The target is TATA-box binding protein from Pentapetalae.

Target sequence: MEELYYSSLYGGRVSYQRVETQNITQTVNIVASCDVKFNIKLERLAAAAISHGVVVYEPELFPGLVVWMKQPKIVLLIFASGKMVIAGAKVRDETYTAFANIYPVLKKIQQ

Starting antibody Fv, numbered sequentially along each chain: VH: DVQLQESGPSLVKPSQTLSLTCSVTGDSITNRASSWIRKFPGNRLEYMGFVYLLGITAYNPSLKSRISITRDTSKNQYYLDLNSVTTEDTATYYCANRSLYYWGQGTLVTVSA VL: DIVLTQSPATLSVTPGNSVSLSCRASQSIDKYLHWYQQKSHESPRLLIKYASTLLSGIPSRFSGSGSGTDFTLSINSVETEDFGMYFCQQTYDILITFGGGTKLEIK

All structures and outcomes here are computed predictions, and none has been tested by experiment.

## Design 1

Is the heavy-chain Tyr52Ser variant worth pursuing for binding?

Prediction: No, it is expected to bind far worse than the starting design, our incumbent. Tyr52, in CDR-H2, rests against target Leu77. With serine, the antibody cannot be placed reliably on the target, which suggests that a small polar side chain cannot replace the ring on this hydrophobic surface.

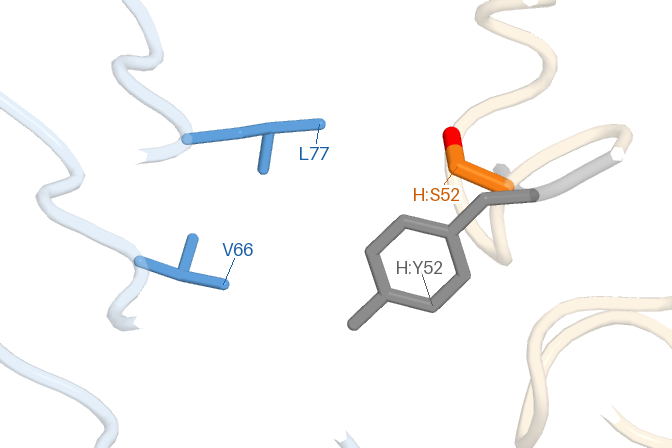
Heavy-chain Tyr52Ser near target Val66 and Leu77, with the old side chain gray, the new one orange and target residues blue. In every panel, a dashed line is a polar contact in that particular model; only those that persist from model to model count as bonds in the text.

## Design 2

Does heavy-chain Tyr52Gly/light-chain Tyr92Gln tend to improve or spoil binding?

Prediction: It spoils modelled binding badly. In the incumbent, heavy-chain Tyr52 meets target Leu77, while light-chain Tyr92 in CDR-L3 lies against target Asn39, Ala80 and Ser81, hydrogen bonding to Asn39 and, backbone to backbone, to Ser81. Without the two rings, no dependable binding arrangement emerges. Losing Tyr52 may be enough, so the glutamine's effect is unknown.

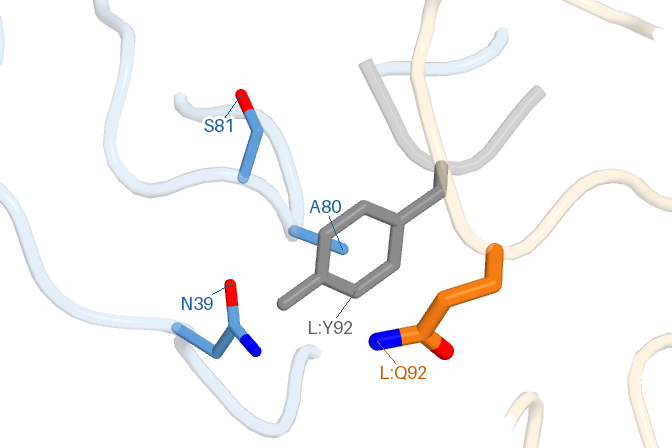
Light-chain Tyr92Gln with target Asn39, Ala80 and Ser81.

## Design 3

Is light-chain Asp93Thr a neutral change as far as binding goes?

Prediction: No, it is computed to be highly detrimental. Asp93, in CDR-L3, hydrogen bonds to target Ser81 and forms a salt bridge with target Lys83. Uncharged threonine only grazes target Phe79 and Ser81. New heavy-chain contacts with target Leu61 and Phe62 apparently cannot repay the lost polar bonds.

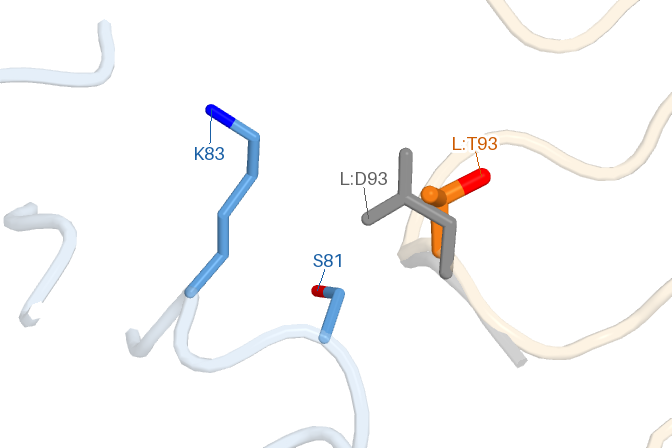
Light-chain Asp93Thr with target Ser81 and Lys83.

## Design 4

Does heavy-chain Ala33Ile/Ile56Tyr favor or disfavor binding?

Prediction: It strongly disfavors modelled binding. Ala33 in CDR-H1 touches target Phe62, and Ile56 in CDR-H2 fits against Leu77, Val85 and Ala87 on the target's strands. After the edits, the antibody's placement is uncertain. Both side chains grow, so crowding is plausible, but neither can be blamed individually.

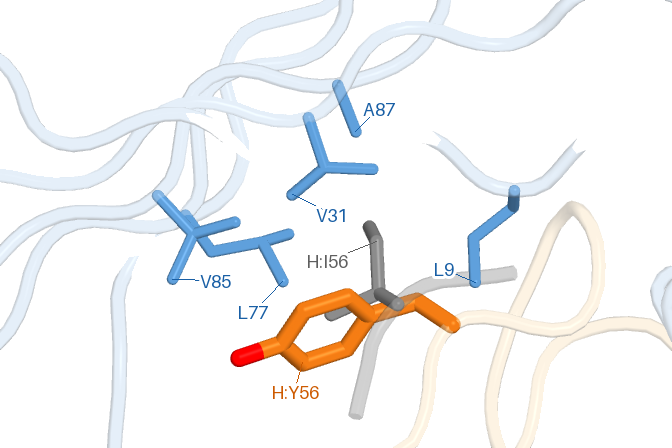
Heavy-chain Ile56Tyr with target Leu9, Val31, Leu77, Val85 and Ala87.

## Design 5

Is heavy-chain Arg98Lys worth pursuing?

Prediction: Yes, it is expected to bind better, and it becomes the incumbent. At this CDR-H3 position, lysine keeps the positive charge and leans on target Phe62 and Pro63 as arginine does. Light-chain Tyr50 loses its hydrogen bond to the backbone of target Pro59. The slimmer side chain may fit more easily, but the contacts do not explain the gain.

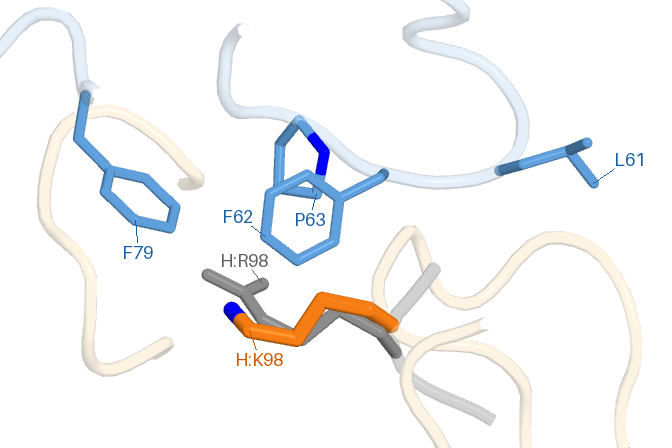
Heavy-chain Arg98Lys with target Leu61, Phe62, Pro63 and Phe79.

## Design 6

Would you expect heavy-chain Arg32Lys/light-chain Asp93Leu to improve or spoil binding?

Prediction: It spoils computed binding severely. Heavy-chain position 32, in CDR-H1, touches target Leu61 with either residue. Light-chain Leu93 still reaches target Lys83, but offers neither the salt bridge nor the hydrogen bond to target Ser81. That loss is the likelier cause.

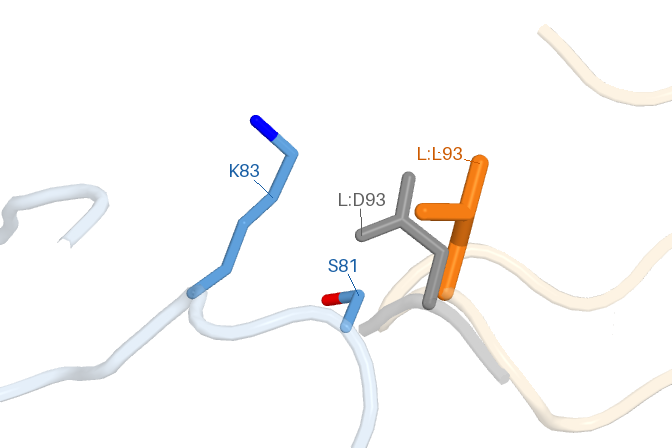
Light-chain Asp93Leu with target Ser81 and Lys83.

## Design 7

Is heavy-chain Gly55Gln/light-chain Ile94Trp neutral for binding?

Prediction: No, it is modelled as detrimental. In CDR-H2, glutamine settles against target Val19, which glycine only skims. In CDR-L3, tryptophan keeps isoleucine's contact with target Phe79. These contacts leave the decline unexplained, though lost glycine flexibility or the bulk of tryptophan could contribute.

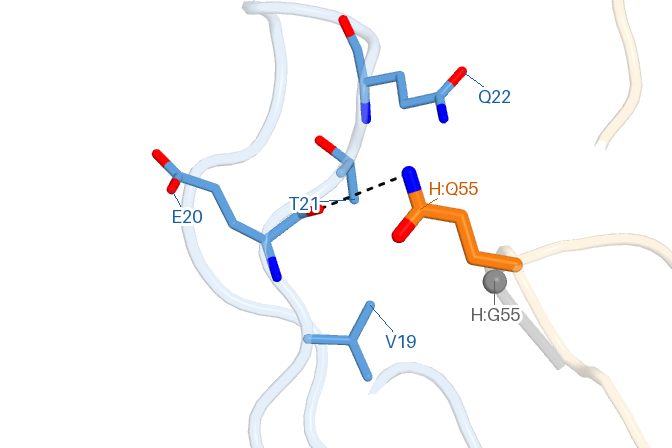
Heavy-chain Gly55Gln with target Val19, Glu20, Thr21 and Gln22.

## Design 8

Does light-chain Asp93Ser favor or disfavor binding?

Prediction: It greatly disfavors computed binding. Serine only brushes target Ser81, giving up the hydrogen bond there and the salt bridge to target Lys83. Heavy-chain Lys98 also moves from target Phe62 and Pro63 to Leu61. A hydroxyl seems a poor substitute for a carboxylate facing a lysine.

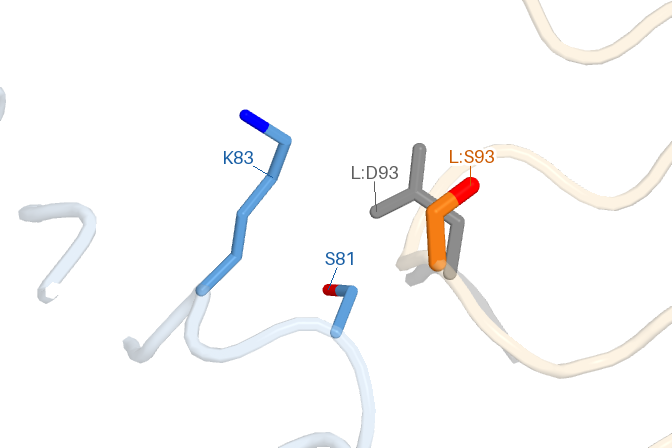
Light-chain Asp93Ser with target Ser81 and Lys83.

## Design 9

Is the heavy-chain Arg32Ser/Ser99Ala variant worth taking further?

Prediction: Yes, its expected binding is better, and both edits join Lys98 in the incumbent. Ser32 keeps the contact with target Leu61. In CDR-H3, Ala99 still touches target Glu60, but gives up serine's contact with Leu61 and hydrogen bonds to the target backbone at Pro59 and Phe62.

Meanwhile, heavy-chain Ala33 gains a backbone hydrogen bond with target Leu61, heavy-chain Phe50 meets target Phe62, and heavy-chain Lys98 shifts to Leu61. Smaller side chains may let this target loop settle differently, though neither edit is tested alone.

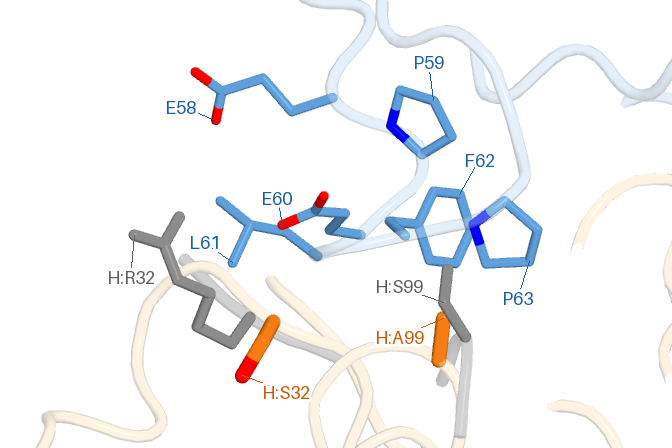
Heavy-chain Arg32Ser/Ser99Ala with target residues Glu58 through Pro63.

## Design 10

Can you tell whether heavy-chain Tyr52Arg improves or spoils binding?

Prediction: It spoils modelled binding by a wide margin. Tyr52 now spans target Phe62, Val66 and Leu77, whereas arginine retains only Phe62. The backbone bond to target Leu61 also passes from heavy-chain Ala33 to Ala99. A flexible, charged side chain probably suits this nonpolar patch much less than a ring does.

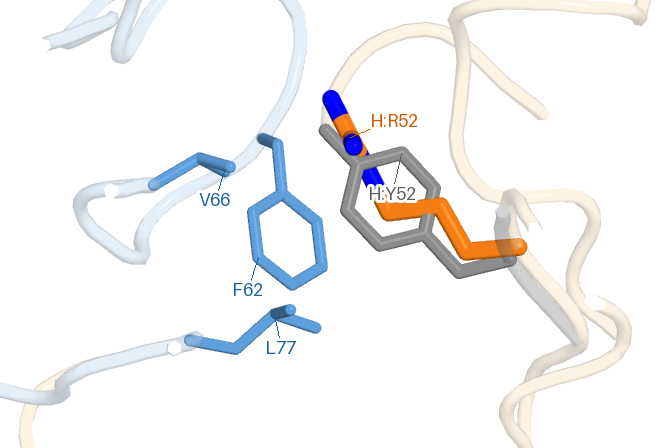
Heavy-chain Tyr52Arg with target Phe62, Val66 and Leu77, the old binder superimposed on the new pose.

## Design 11

Is heavy-chain Ala33Gly/Tyr101Arg a neutral change?

Prediction: No, it is computed to be beneficial, and both edits enter the incumbent. Gly33 keeps the backbone bond with target Leu61 but loses alanine's contact with target Phe62. In CDR-H3, Tyr101 rests on target Glu60, while Arg101 finds no lasting partner.

Lost contacts do not explain a gain. Glycine might ease a tight fit, or arginine might attract the target's glutamate from a distance, but the two effects cannot be separated.

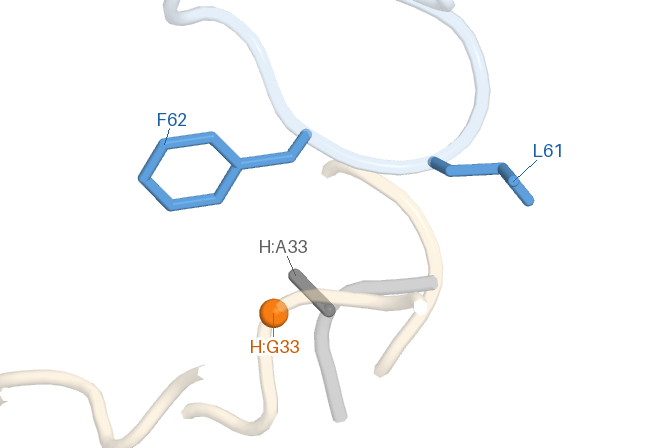
Heavy-chain Ala33Gly with target Leu61 and Phe62.

## Design 12

Does heavy-chain Lys98Arg/light-chain Tyr92Phe favor or disfavor binding?

Prediction: It is expected to do neither, so the incumbent stays. Either heavy-chain residue touches target Leu61. Light-chain Phe92 preserves the contacts with target Ala80 and Ser81, including the backbone bond, and also meets target Asn39. The tyrosine hydroxyl looks dispensable, and lysine's earlier advantage may depend on its surroundings, unless the edits offset each other.

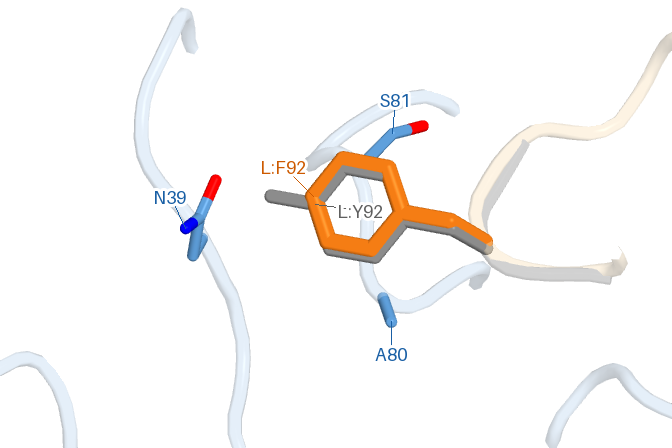
Light-chain Tyr92Phe with target Asn39, Ala80 and Ser81.

## Design 13

Is heavy-chain Ser32Asn/light-chain Asp93Thr worth pursuing for binding?

Prediction: No, its modelled binding is far worse. Heavy-chain Asn32 scarcely reaches target Leu61, and neighboring Gly33 loses its backbone bond to that residue. Light-chain Thr93 again forfeits the bonds to target Ser81 and Lys83. Since Asp93Thr alone is so costly in design 3, it could account for this drop.

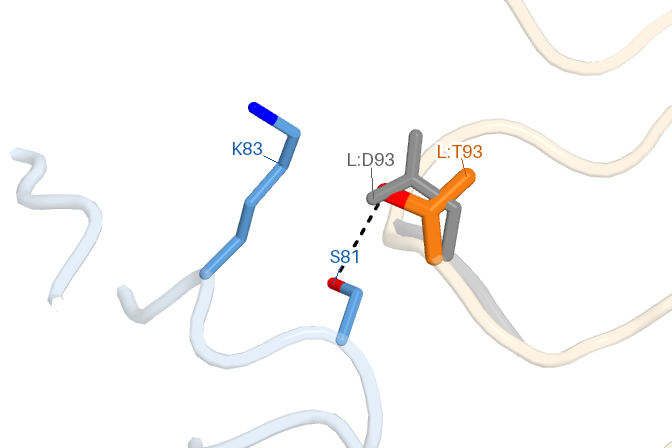
Light-chain Asp93Thr beside target Ser81 and Lys83.

## Design 14

Does heavy-chain Tyr52Phe/light-chain Thr91Asn tend to improve or spoil binding?

Prediction: It seems to do neither to computed binding, and the incumbent stands. Phenylalanine covers target Phe62, Val66 and Leu77 just as tyrosine does, suggesting that the ring is what matters. In CDR-L3, Asn91 keeps threonine's contact with target Pro63, while neighboring Tyr92 gains a hydrogen bond to target Asn39.

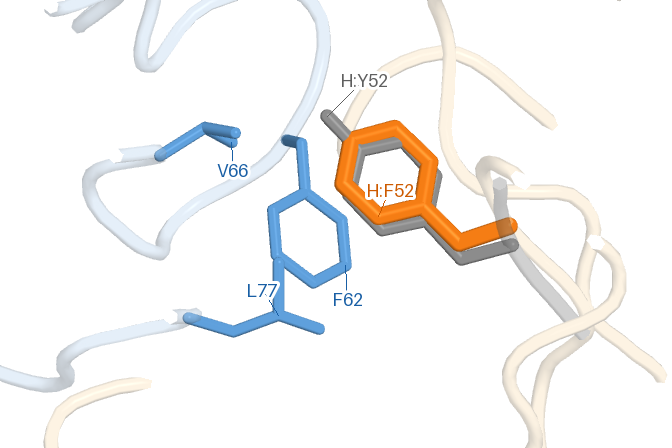
Heavy-chain Tyr52Phe with target Phe62, Val66 and Leu77.

## Design 15

Is light-chain Asp30Ser/Thr91Met neutral as far as binding goes?

Prediction: Yes, it is modelled as about neutral, and neither edit is kept. Ser30, in CDR-L1, loses aspartate's salt bridge with target Lys41. Met91 stays on target Pro63, and light-chain Tyr92 again bonds to target Asn39. This salt bridge appears less important than the one to target Lys83, although compensation is possible.

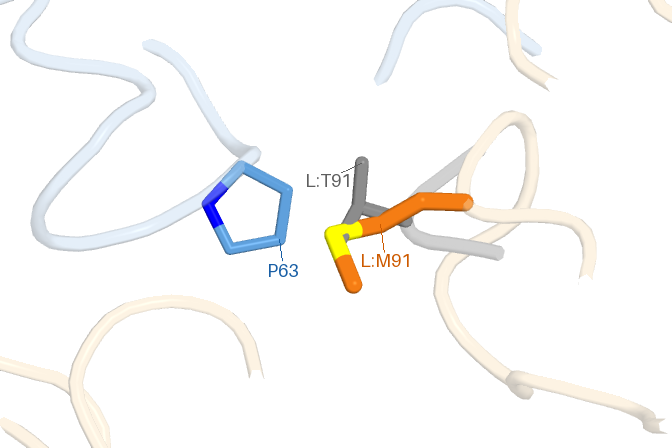
Light-chain Thr91Met with target Pro63.

## Design 16

Would you say light-chain Thr91Tyr favors or disfavors binding?

Prediction: It disfavors computed binding. Tyrosine still touches target Pro63, and the light chain even gains hydrogen bonds from Tyr32 to target Glu43 and from the Tyr92 backbone to target Ala80. The contacts give no clear reason for the decline. With asparagine and methionine apparently tolerated, a rigid ring may simply be too bulky here.

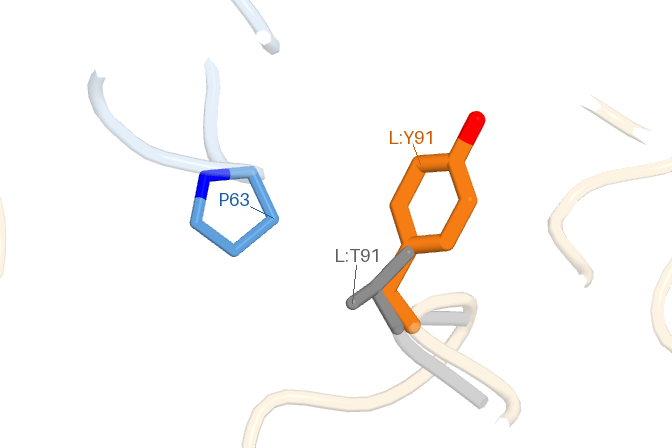
Light-chain Thr91Tyr with target Pro63.

## Design 17

Is the heavy-chain Ser32Phe variant worth pursuing?

Prediction: Not for binding, which is expected to stay about the same, so serine remains. Both residues lie against target Leu61. Heavy-chain Leu53 picks up target Val75, while heavy-chain Tyr52 lets go of target Val66. Position 32 seems to have room for a ring without profiting from it.

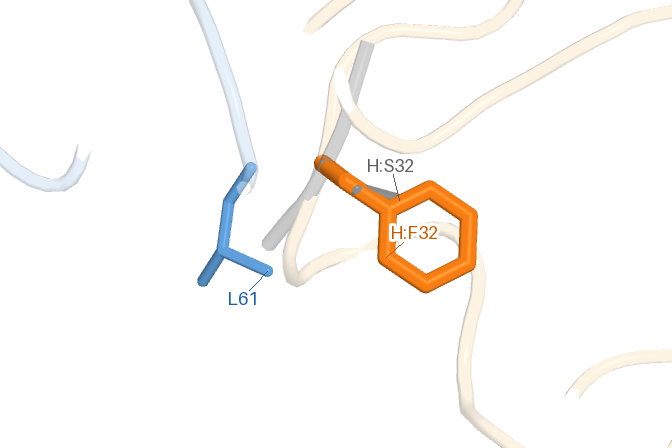
Heavy-chain Ser32Phe with target Leu61.

## Design 18

Would heavy-chain Leu54Met/light-chain Tyr32Lys improve or spoil binding?

Prediction: It seems to do neither to modelled binding, and the incumbent holds. In CDR-H2, methionine keeps target Val75 and adds Trp68. In CDR-L1, lysine keeps target Ala80 and adds a hydrogen bond to Tyr57. Light-chain Tyr92 also gains bonds to target Asn39 and Ala80. Perhaps the cost of ordering two flexible side chains cancels these additions.

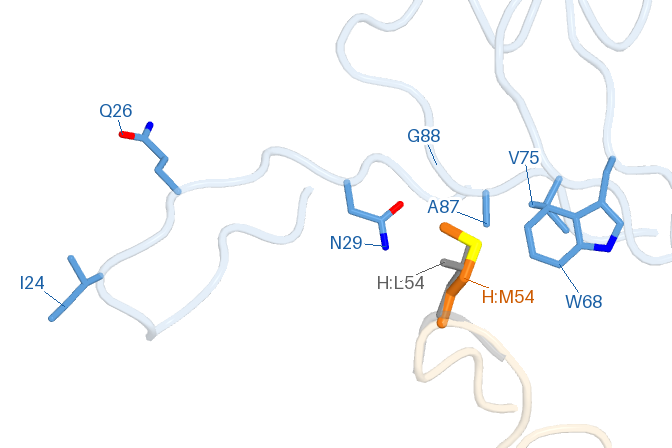
Heavy-chain Leu54Met with nearby target residues, including Asn29, Trp68, Val75 and Ala87.

## What the predictions favor

The best overall is design 11, carrying heavy-chain Arg32Ser/Ala33Gly/Arg98Lys/Ser99Ala/Tyr101Arg and an unchanged light chain. Its interface is modelled with confidence, and it is predicted to bind far better than the starting design.

Final sequence: VH: DVQLQESGPSLVKPSQTLSLTCSVTGDSITNSGSSWIRKFPGNRLEYMGFVYLLGITAYNPSLKSRISITRDTSKNQYYLDLNSVTTEDTATYYCANKALRYWGQGTLVTVSA VL: DIVLTQSPATLSVTPGNSVSLSCRASQSIDKYLHWYQQKSHESPRLLIKYASTLLSGIPSRFSGSGSGTDFTLSINSVETEDFGMYFCQQTYDILITFGGGTKLEIK

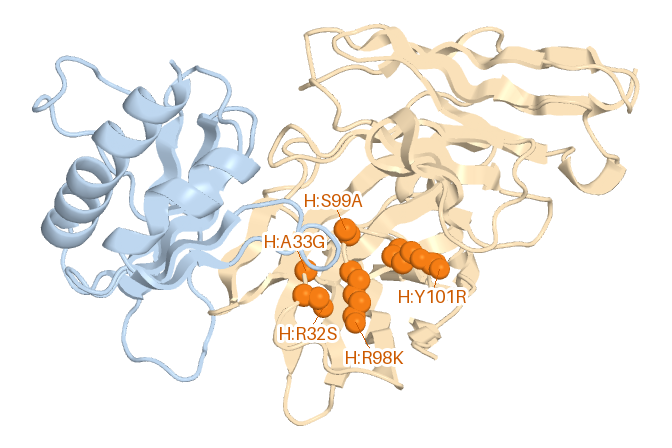
The whole final complex, with the target pale blue, the binder pale orange and side chains that differ from the start as orange spheres.

The predictions most clearly favor two anchors. One is an aromatic ring, tyrosine or apparently phenylalanine, at heavy-chain 52 over target Phe62, Val66 and Leu77. The other is aspartate at light-chain 93, paired with target Ser81 and Lys83.

Around these, heavy-chain Phe50, Leu53, Leu54 and Ile56 cover the target's hydrophobic surface, a ring at light-chain 92 lies on target Ala80 and Ser81, and light-chain Ile94 meets target Phe79. Light-chain Lys31 and Lys49 pair with target Glu43 and Glu60, though no edit tests them. Near the target loop from Glu60 to Pro63, the favored combination has small residues at heavy-chain 32, 33 and 99, basic ones at 98 and 101, and a backbone bond to target Leu61. Heavy-chain 32 also accepts phenylalanine.

The predictions argue against small or charged replacements at heavy-chain 52, uncharged ones at light-chain 93, and tyrosine at light-chain 91. Less certainly, because those edits come in pairs, they discourage added bulk at heavy-chain 33, 55 and 56 and at light-chain 94.